# A helical minibinder on the strands of VirK

The starting design was a 92-residue minibinder that laid two helices across several strands and loops of VirK, a protein from Enterobacterales.

Target sequence: MFFAKRFFKENRMSSFFGMKKVVFTALLCSLSHYSFAYPLNTLSDVKRELDKGERLNLTIDLTQCANPDTGATGTMKGGLVINAYLIRPDGSLAFADTRQTVTNENKPVAQILRYRSKDEYTITFSMRLFSLPDWQPTGNAAQYDCTINKAIKFYSHD

Starting binder sequence: DDDEEVDWPEMDEAIQEAVELLEDLALATGNDPTPLAKFARFVEREYGNDEAFALMSKRQLRRVKRRLLERTSNPTLREIFAELMEERIAAA

This is the structural model for those sequences.
């Protein structure tokens, strides 16, 4: 049993006070150390940043998404870094994630999270649970349409 | 002709949906062949392909196999599809 104990000092932002030269240096350091995460507005913007090799973060809020069949919202809020993706021949973007967790009954499951662009402004998010170790479907599948820059937001750094 | 019996445009749409789902699952699982092989059998049932395949001749199933393999270059998925379809061909 191991915990990777890491204490990380988040105070790397230099405290910079006083002197005119020191203020000028702090301003330059602040600009060079400060990376703005900014939301991308459309699928085209997202694909453009991915095509440059950028690592994108996303946040998703299922309370602002809608199941296309029932209109129901979800309850999950979360985020991920896009590590691997596909651009399909029709120009659609696809990526996915997996999480291993337990049910309320303490049964191990894999949760598969699937993201696929529907159009310029919409990502379809779906999730499905699989029992482990057998990888058999369990529970209900869920699907939601999420508007870019509302329910699902993509952020580029640098 | 066997080809005229099958609605190939509809079959190709189902094949494309199955391939896309399995490519997404390959991304999610780090291309692990064990869960992917299990997913492939689940996807076959979920999209109703197993019912259609049960009615097909060996020749029609070989054509399905070719169409599956044409739609992805992922070598893990290609091996899984080939094995699944050879199973169906042998049983037909």
């Amino acid at each position: 049993m191991f915990f990777a104990k890491r204490f990380f000092k988040e105070n790397r932002m230099s405290s910079f006070f006083g002197m005119k030269k020191v203020v000028f240096t702090a301003l330059l350091c602040s600009l060079s150390h400060y990376s703005f995460a900014y939301p991308l507005n459309t699928l085209s913007d997202v694909k453009r940043e991915l095509d440059k090799g950028e690592r994108l973060n996303l946040t998703i809020d299922l309370t602002q998404c809608a199941n296309p069949d029932t209109g129901a919202t979800g309850t999950m809020k979360g985020g991920l870094v896009i590590n691997a993706y596909l651009i399909r021949p029709d120009g659609s973007l696809a990526f996915a994630d997996t999480r291993q967790t337990v049910t309320n009954e303490n049964k191990p499951v894999a949760q598969i999270l699937r993201y696929r662009s529907k159009d310029e402004y919409t990502i379809t998010f779906s999730m499905r649970l699989f029992s482990l170790p057998d990888w058999q479907p369990t529970g209900n599948a869920a699907q939601y349409d999420c508007t870019i820059n509302k329910a699902i937001k993509f952020y580029s750094h640098d | 002709d066997d080809d005229e019996e099958v609605d190939w445009p509809e079959m190709d749409e189902a094949i494309q949906e199955a391939v896309e789902l399995l490519e997404d699952l390959a991304l999610a699982t780090g291309n692990d062949p064990t869960p992917l092989a299990k997913f492939a059998r689940f996807v076959e049932r979920e999209y109703g392909n197993d019912e259609a395949f049960a009615l097909m001749s060996k020749r029609q199933l070989r054509r399905v196999k070719r169409r599956l393999l044409e739609r992805t270059s992922n070598p893990t998925l290609r091996e899984i599809f080939a094995e699944l379809m050879e199973e169906r061909i042998a049983a037909a």

Binder helix 1 turned acidic side chains toward target R88 and R114, and nonpolar ones toward target L86, A96 and I112. Helix 2 covered target F130, W135 and P137. All structures and effects were computed, and none was measured in an experiment. Each variant was compared with the parent sequence, meaning the best design up to that point.

## The aromatic patch and the arginine pair

The first swap was F39L, at a helix 2 residue lying against target F130 and W135. The predicted binding verdict was a large improvement, and this became the parent sequence. Leucine kept both contacts while the binder shifted, adding hydrogen bonds from its A28 backbone to target T98 and from its K38 to the backbone of target P133. Leucine's shape perhaps let the helices settle better.

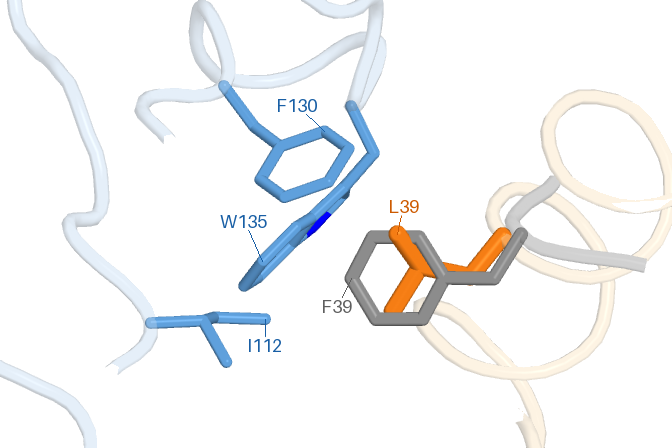
F39L is shown beside target I112, F130 and W135, with the old side chain gray, the new one orange and target residues blue. In every panel, a dashed line is a polar contact in that particular model; only those that persist from model to model count as bonds in the text.

E20D shortened a residue that lay against target R88, while K38F replaced the lysine touching target P133, D134 and W135. With these swaps, the binder was predicted to grip less well. The pose moved, F38 found no stable partner, and binder E23 and D24 both lost their salt bridges to target R88, a plausible cost.

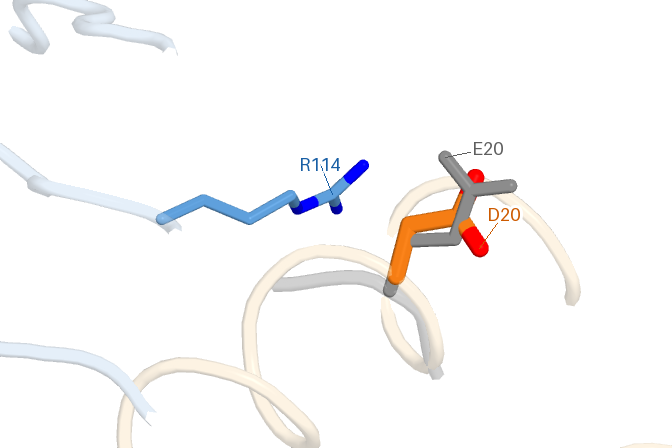
E20D is shown near target R114, with the old binder laid onto the new pose.

E20Q and E23T neutralized two acids beside target R88, of which E23 formed a salt bridge and also touched target L86. This variant was expected to bind far less tightly than the parent sequence. No reliable pose emerged, though weaker attraction to the arginine may have contributed.

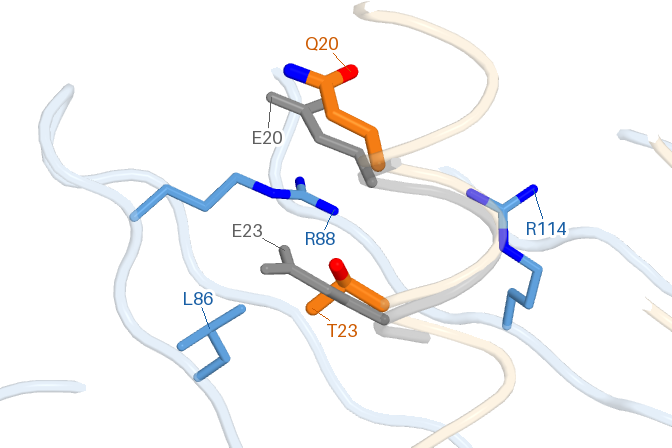
E20Q and E23T are shown with target L86, R88 and R114.

E20Q, L21W and L39Y changed residues resting on target R88, R114 and the F130/W135 pair, respectively. By the model's account, they likely diminished binding greatly. Q20 and W21 kept their partners, but Y39 traded target W135 for P137, and binder A28 lost its hydrogen bond. Returning a ring to position 39 may have disturbed the fit, although that swap was not isolated.

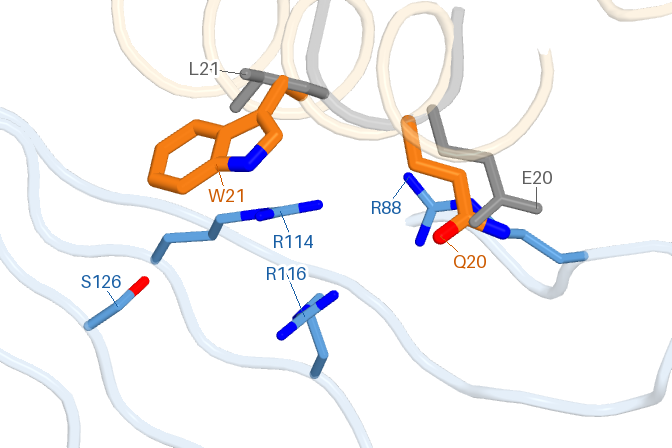
E20Q and L21W are shown with target R88, R114 and R116.

D24Y replaced the acid bridging target R88 and R114, L39M altered the contact with target F130 and W135, and E46Q neutralized the partner of target R128. The computed interface was far worse than the parent's. The binder could not be placed with confidence, perhaps because both helices had lost charge pairing.

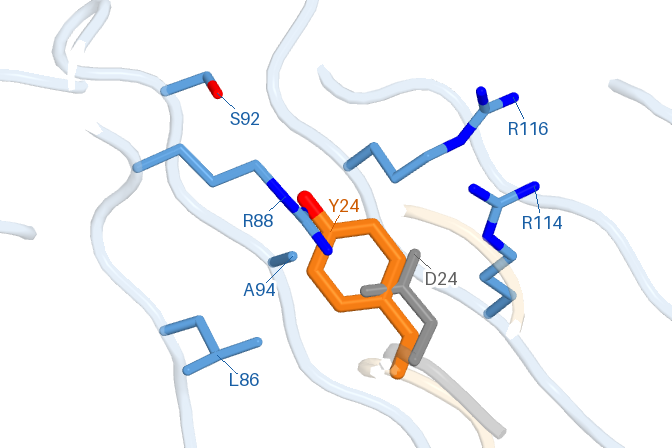
D24Y is shown near target R88 and R114, with the variant laid onto the earlier pose.

## Helix 1 against the strands

E20Q, beside target R88, was combined with L27I and P35D. Binder L27 had nestled against target A84, Y85, L86 and F95, and P35 against target W135. The predicted verdict was much weaker binding, with no dependable pose. Branching near the helix backbone, or a charge beside the tryptophan, could each have been costly.

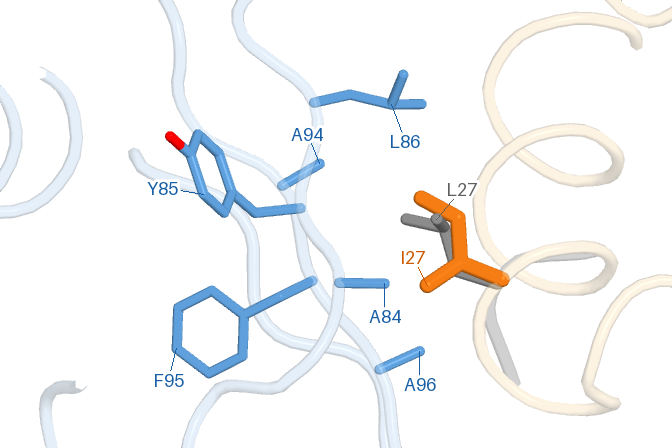
L27I is shown near target A84, Y85, L86 and F95, with the variant laid onto the earlier pose.

A28D changed an alanine that touched target I112 and hydrogen-bonded through its backbone to target T98. With this swap, the modelled grip was far worse, and no convincing pose remained. Where the helix ran so close to the strands, there was probably little room for a larger side chain or for water around its charge.

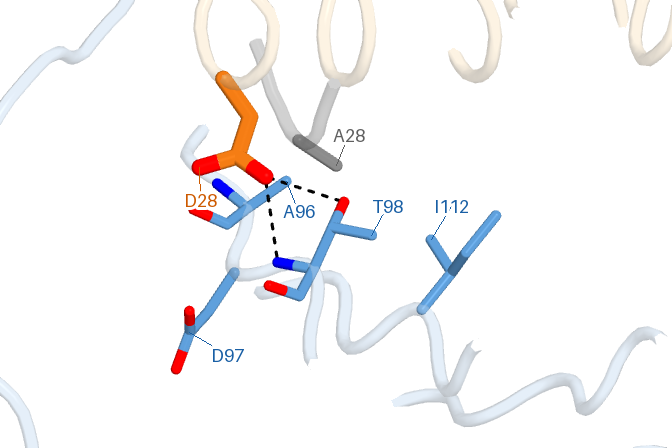
A28D is shown with target A96, D97, T98 and I112.

E23L replaced the glutamate that leaned on target L86 and paired with target R88. Taken alone, this swap was predicted to loosen binding greatly. The binder shifted, and leucine only grazed L86. It apparently gave up a salt bridge without earning nonpolar packing in return.

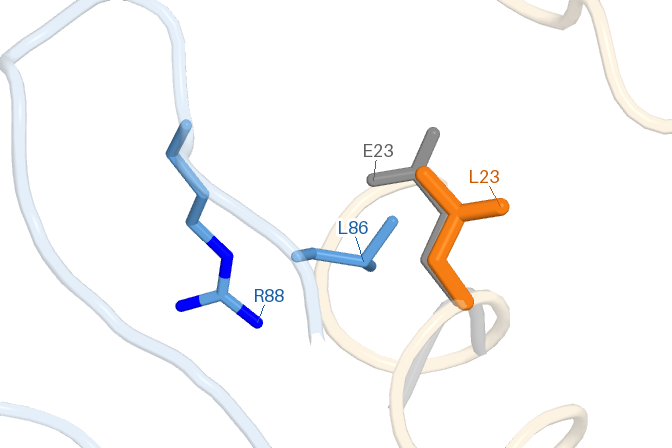
E23L is shown with target L86 and R88.

E4D altered a loop residue with no lasting target contact, and L25Y enlarged a residue touching target I112. According to the model, the pair likely enhanced binding, and both swaps entered the parent sequence. D4 remained unengaged, Y25 stayed on I112, and binder L39 now reached I112 too. Fuller packing there was a plausible reason, though neither swap was tested alone.

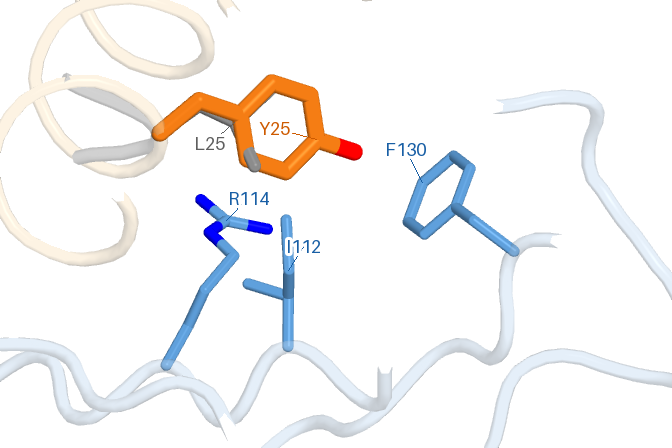
L25Y is shown with target I112, R114 and F130.

## The face shared by both helices

E23R reversed the charge facing target R88, Y25F removed a hydroxyl near target I112, and L39I reshaped the contact with target I112, F130 and W135. The computed interface fell far below the parent's, and its geometry was uncertain. Repulsion between arginines was one possible cause.

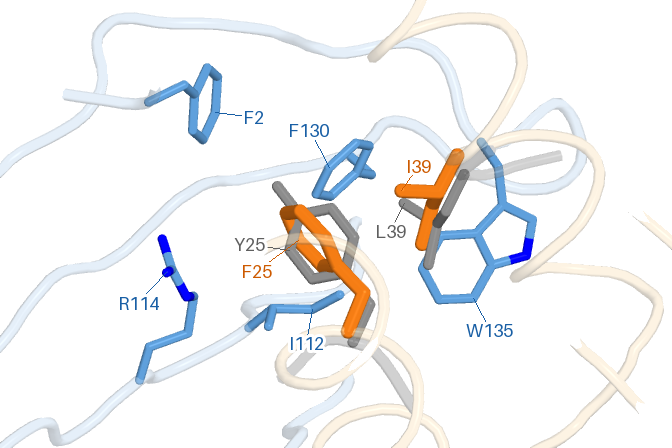
Y25F and L39I are shown with target I112, R114, F130 and W135.

L27E put an acid in place of the leucine on target A84, Y85, L86 and F95, while F42S removed a ring lying on target R128, F130 and P137. The modelled verdict was a large loss of binding. In a shifted pose, E27 no longer reached F95, and S42 left its old partners to hydrogen-bond with the backbone of target W135. That bond seemingly could not repay the lost packing.

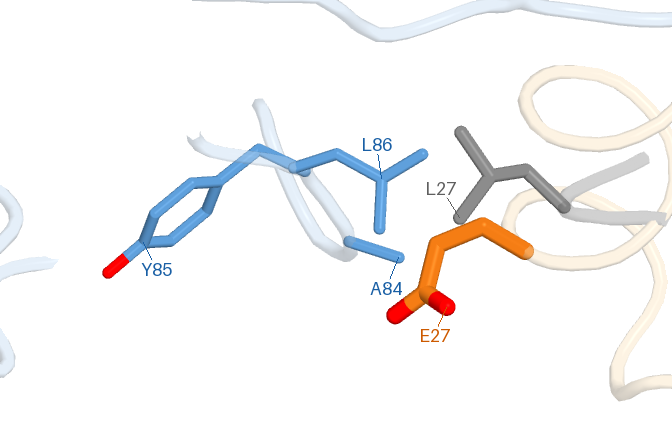
L27E is shown near target A84, Y85 and L86, with the old binder laid onto the new pose.

D24I removed the acid between target R88 and R114, while L39Y and F42I changed two residues touching target F130. With all three, the binder was expected to hold far more weakly. No trustworthy pose was available, but the missing charge and the ring at 39 were both suspects.

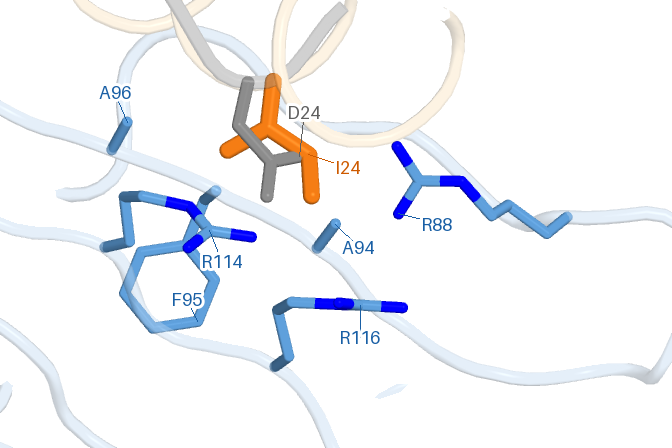
D24I is shown near target R88, A94 and R114, with the variant laid onto the earlier pose.

K38V shortened the residue on target P133, D134 and W135, and F42V the one on target R128, F130 and P137. This variant was predicted to bind about as tightly as the parent sequence and was not kept. The valines retained only W135 and P137, respectively, but the binder shifted and its Y25 gained a hydrogen bond to target R128 and contact with target F130. Gains may have balanced losses.

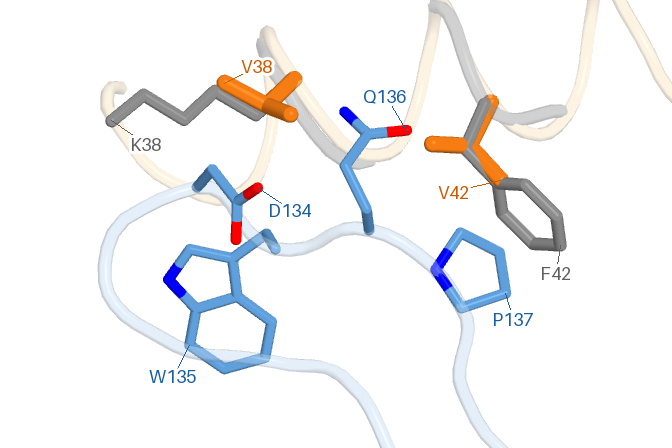
F42V and K38V are shown near target D134, W135 and P137, with the old binder laid onto the new pose.

A28Y enlarged the alanine beside target T98 and I112, and L39F restored phenylalanine against target F130 and W135. The model suggested greatly diminished binding and gave no clear placement. Crowding at 28 was plausible, and phenylalanine had already ranked below leucine at 39.

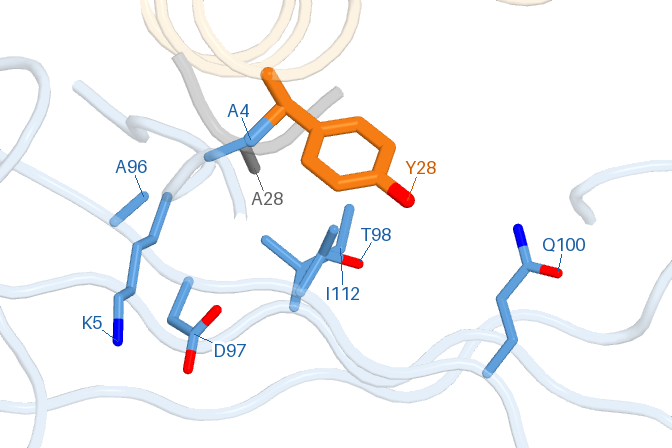
A28Y is shown with target A96, D97, T98 and I112.

E20Q and D24Q neutralized acids that between them now paired with target R88, R114 and R116, while Y25V trimmed the residue on target I112. The computed interface was much poorer than the parent's, with no settled pose. Lost charge pairing and reduced packing could both have mattered.

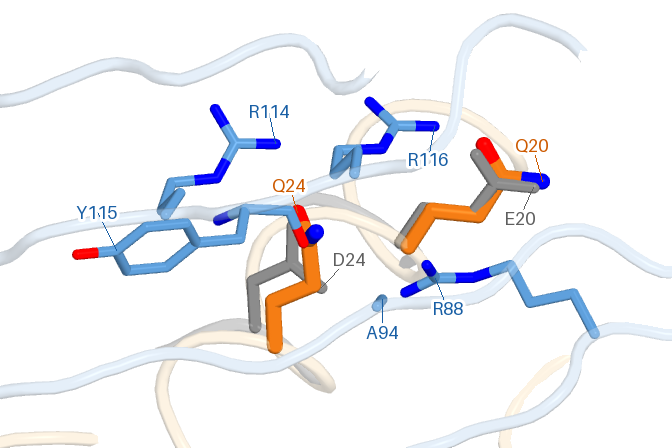
D24Q and E20Q are shown near target R88, R114 and R116, with the variant laid onto the earlier pose.

## Around target W135 and beyond the rim

T29A changed a residue that just brushed target T98 and W135, and K38Y replaced the lysine hydrogen-bonded to target P133. The predicted verdict was weaker binding. Y38 still touched target D134 and W135 but lacked that bond, while binder A28 lost target I112 and binder R45 lost target Q136. Since the K38V variant had tolerated losing the P133 bond, that loss alone seemed an incomplete explanation.

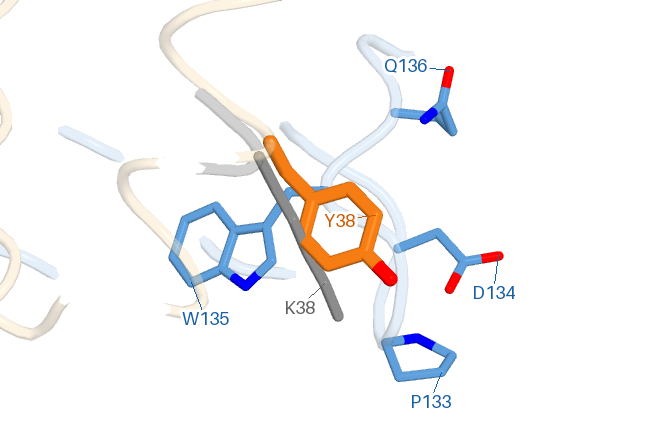
K38Y is shown with target P133, D134, W135 and Q136.

T29I altered the same lightly engaged threonine, F42L the ring on target R128, F130 and P137, and R45M the hydrogen-bond partner of target Q136. With these swaps, the binder was predicted to grip better, and all three joined the parent sequence. I29 settled against target T98 and W135, L42 kept F130 and P137, and M45 had no persistent contact. Binder Y25 gained target F130 and a hydrogen bond to target R128, although binder A28 lost its bond to T98. As in the F42V variant, a smaller residue at 42 may have made room for the tyrosine, but no single swap could be credited.

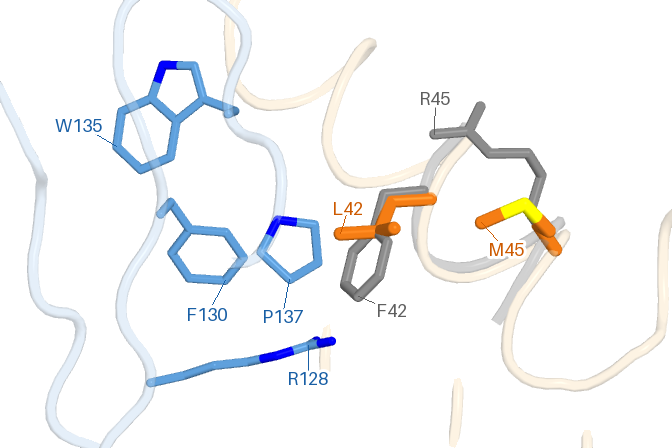
F42L and R45M are shown near target R128, F130, W135 and P137, with the old binder laid onto the new pose.

E10R and Y47M changed one residue on each helix, neither in regular contact with the target. The variant was expected to bind about as tightly as the parent sequence and was not retained. Both new side chains also stayed unengaged, which probably explained the tie.

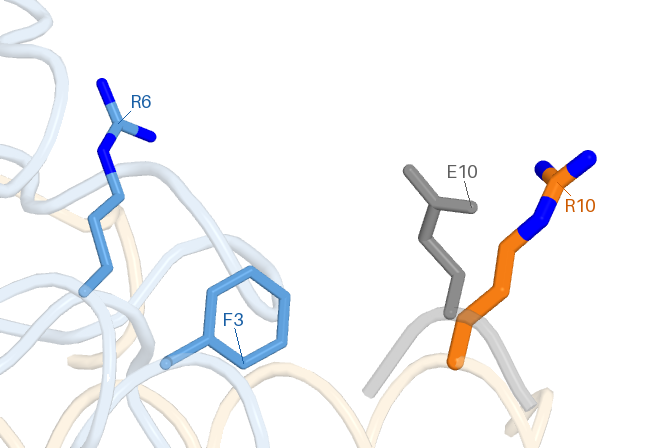
E10R is shown with target F3 and R6.

## The interface as a whole

The best design carried E4D, L25Y, T29I, F39L, F42L and R45M. It had a confidently modelled interface and was predicted to bind far better than the start.

Final binder sequence: DDDDEVDWPEMDEAIQEAVELLEDYALAIGNDPTPLAKLARLVEMEYGNDEAFALMSKRQLRRVKRRLLERTSNPTLREIFAELMEERIAAA

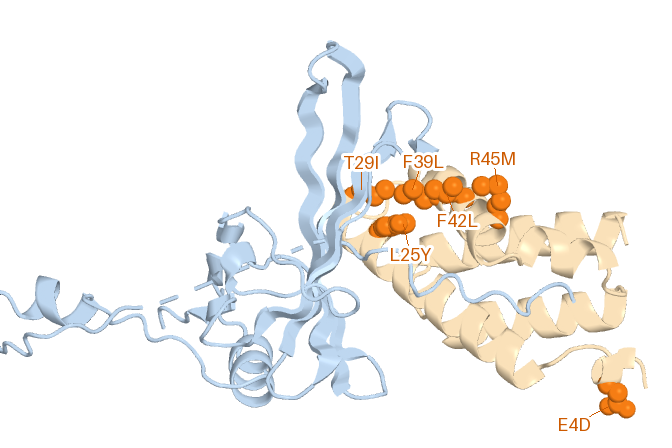
The final complex is shown with the target pale blue, the binder pale orange and side chains that differ from the start as orange spheres.

On binder helix 1, the predictions favored E20, E23 and D24 as an acidic cluster facing target R88 and R114, leucine at 27 against target L86 and F95, and a small alanine at 28 against the strands. Around target F130 and W135, they favored leucine at binder position 39 most clearly. Grouped swaps also supported tyrosine at 25, able both to pack and to hydrogen-bond, and aliphatic side chains at 29 and 42. Binder P35 rested on target W135, while binder K38 and E46 supplied polar contacts with target P133 and R128.

The predictions argued against removing the helix 1 acids, placing charge at binder positions 27 or 28, enlarging 28, or putting aromatic rings at 38 or 39. These warnings were firmest at positions 23, 28 and 39, where single swaps isolated the effect.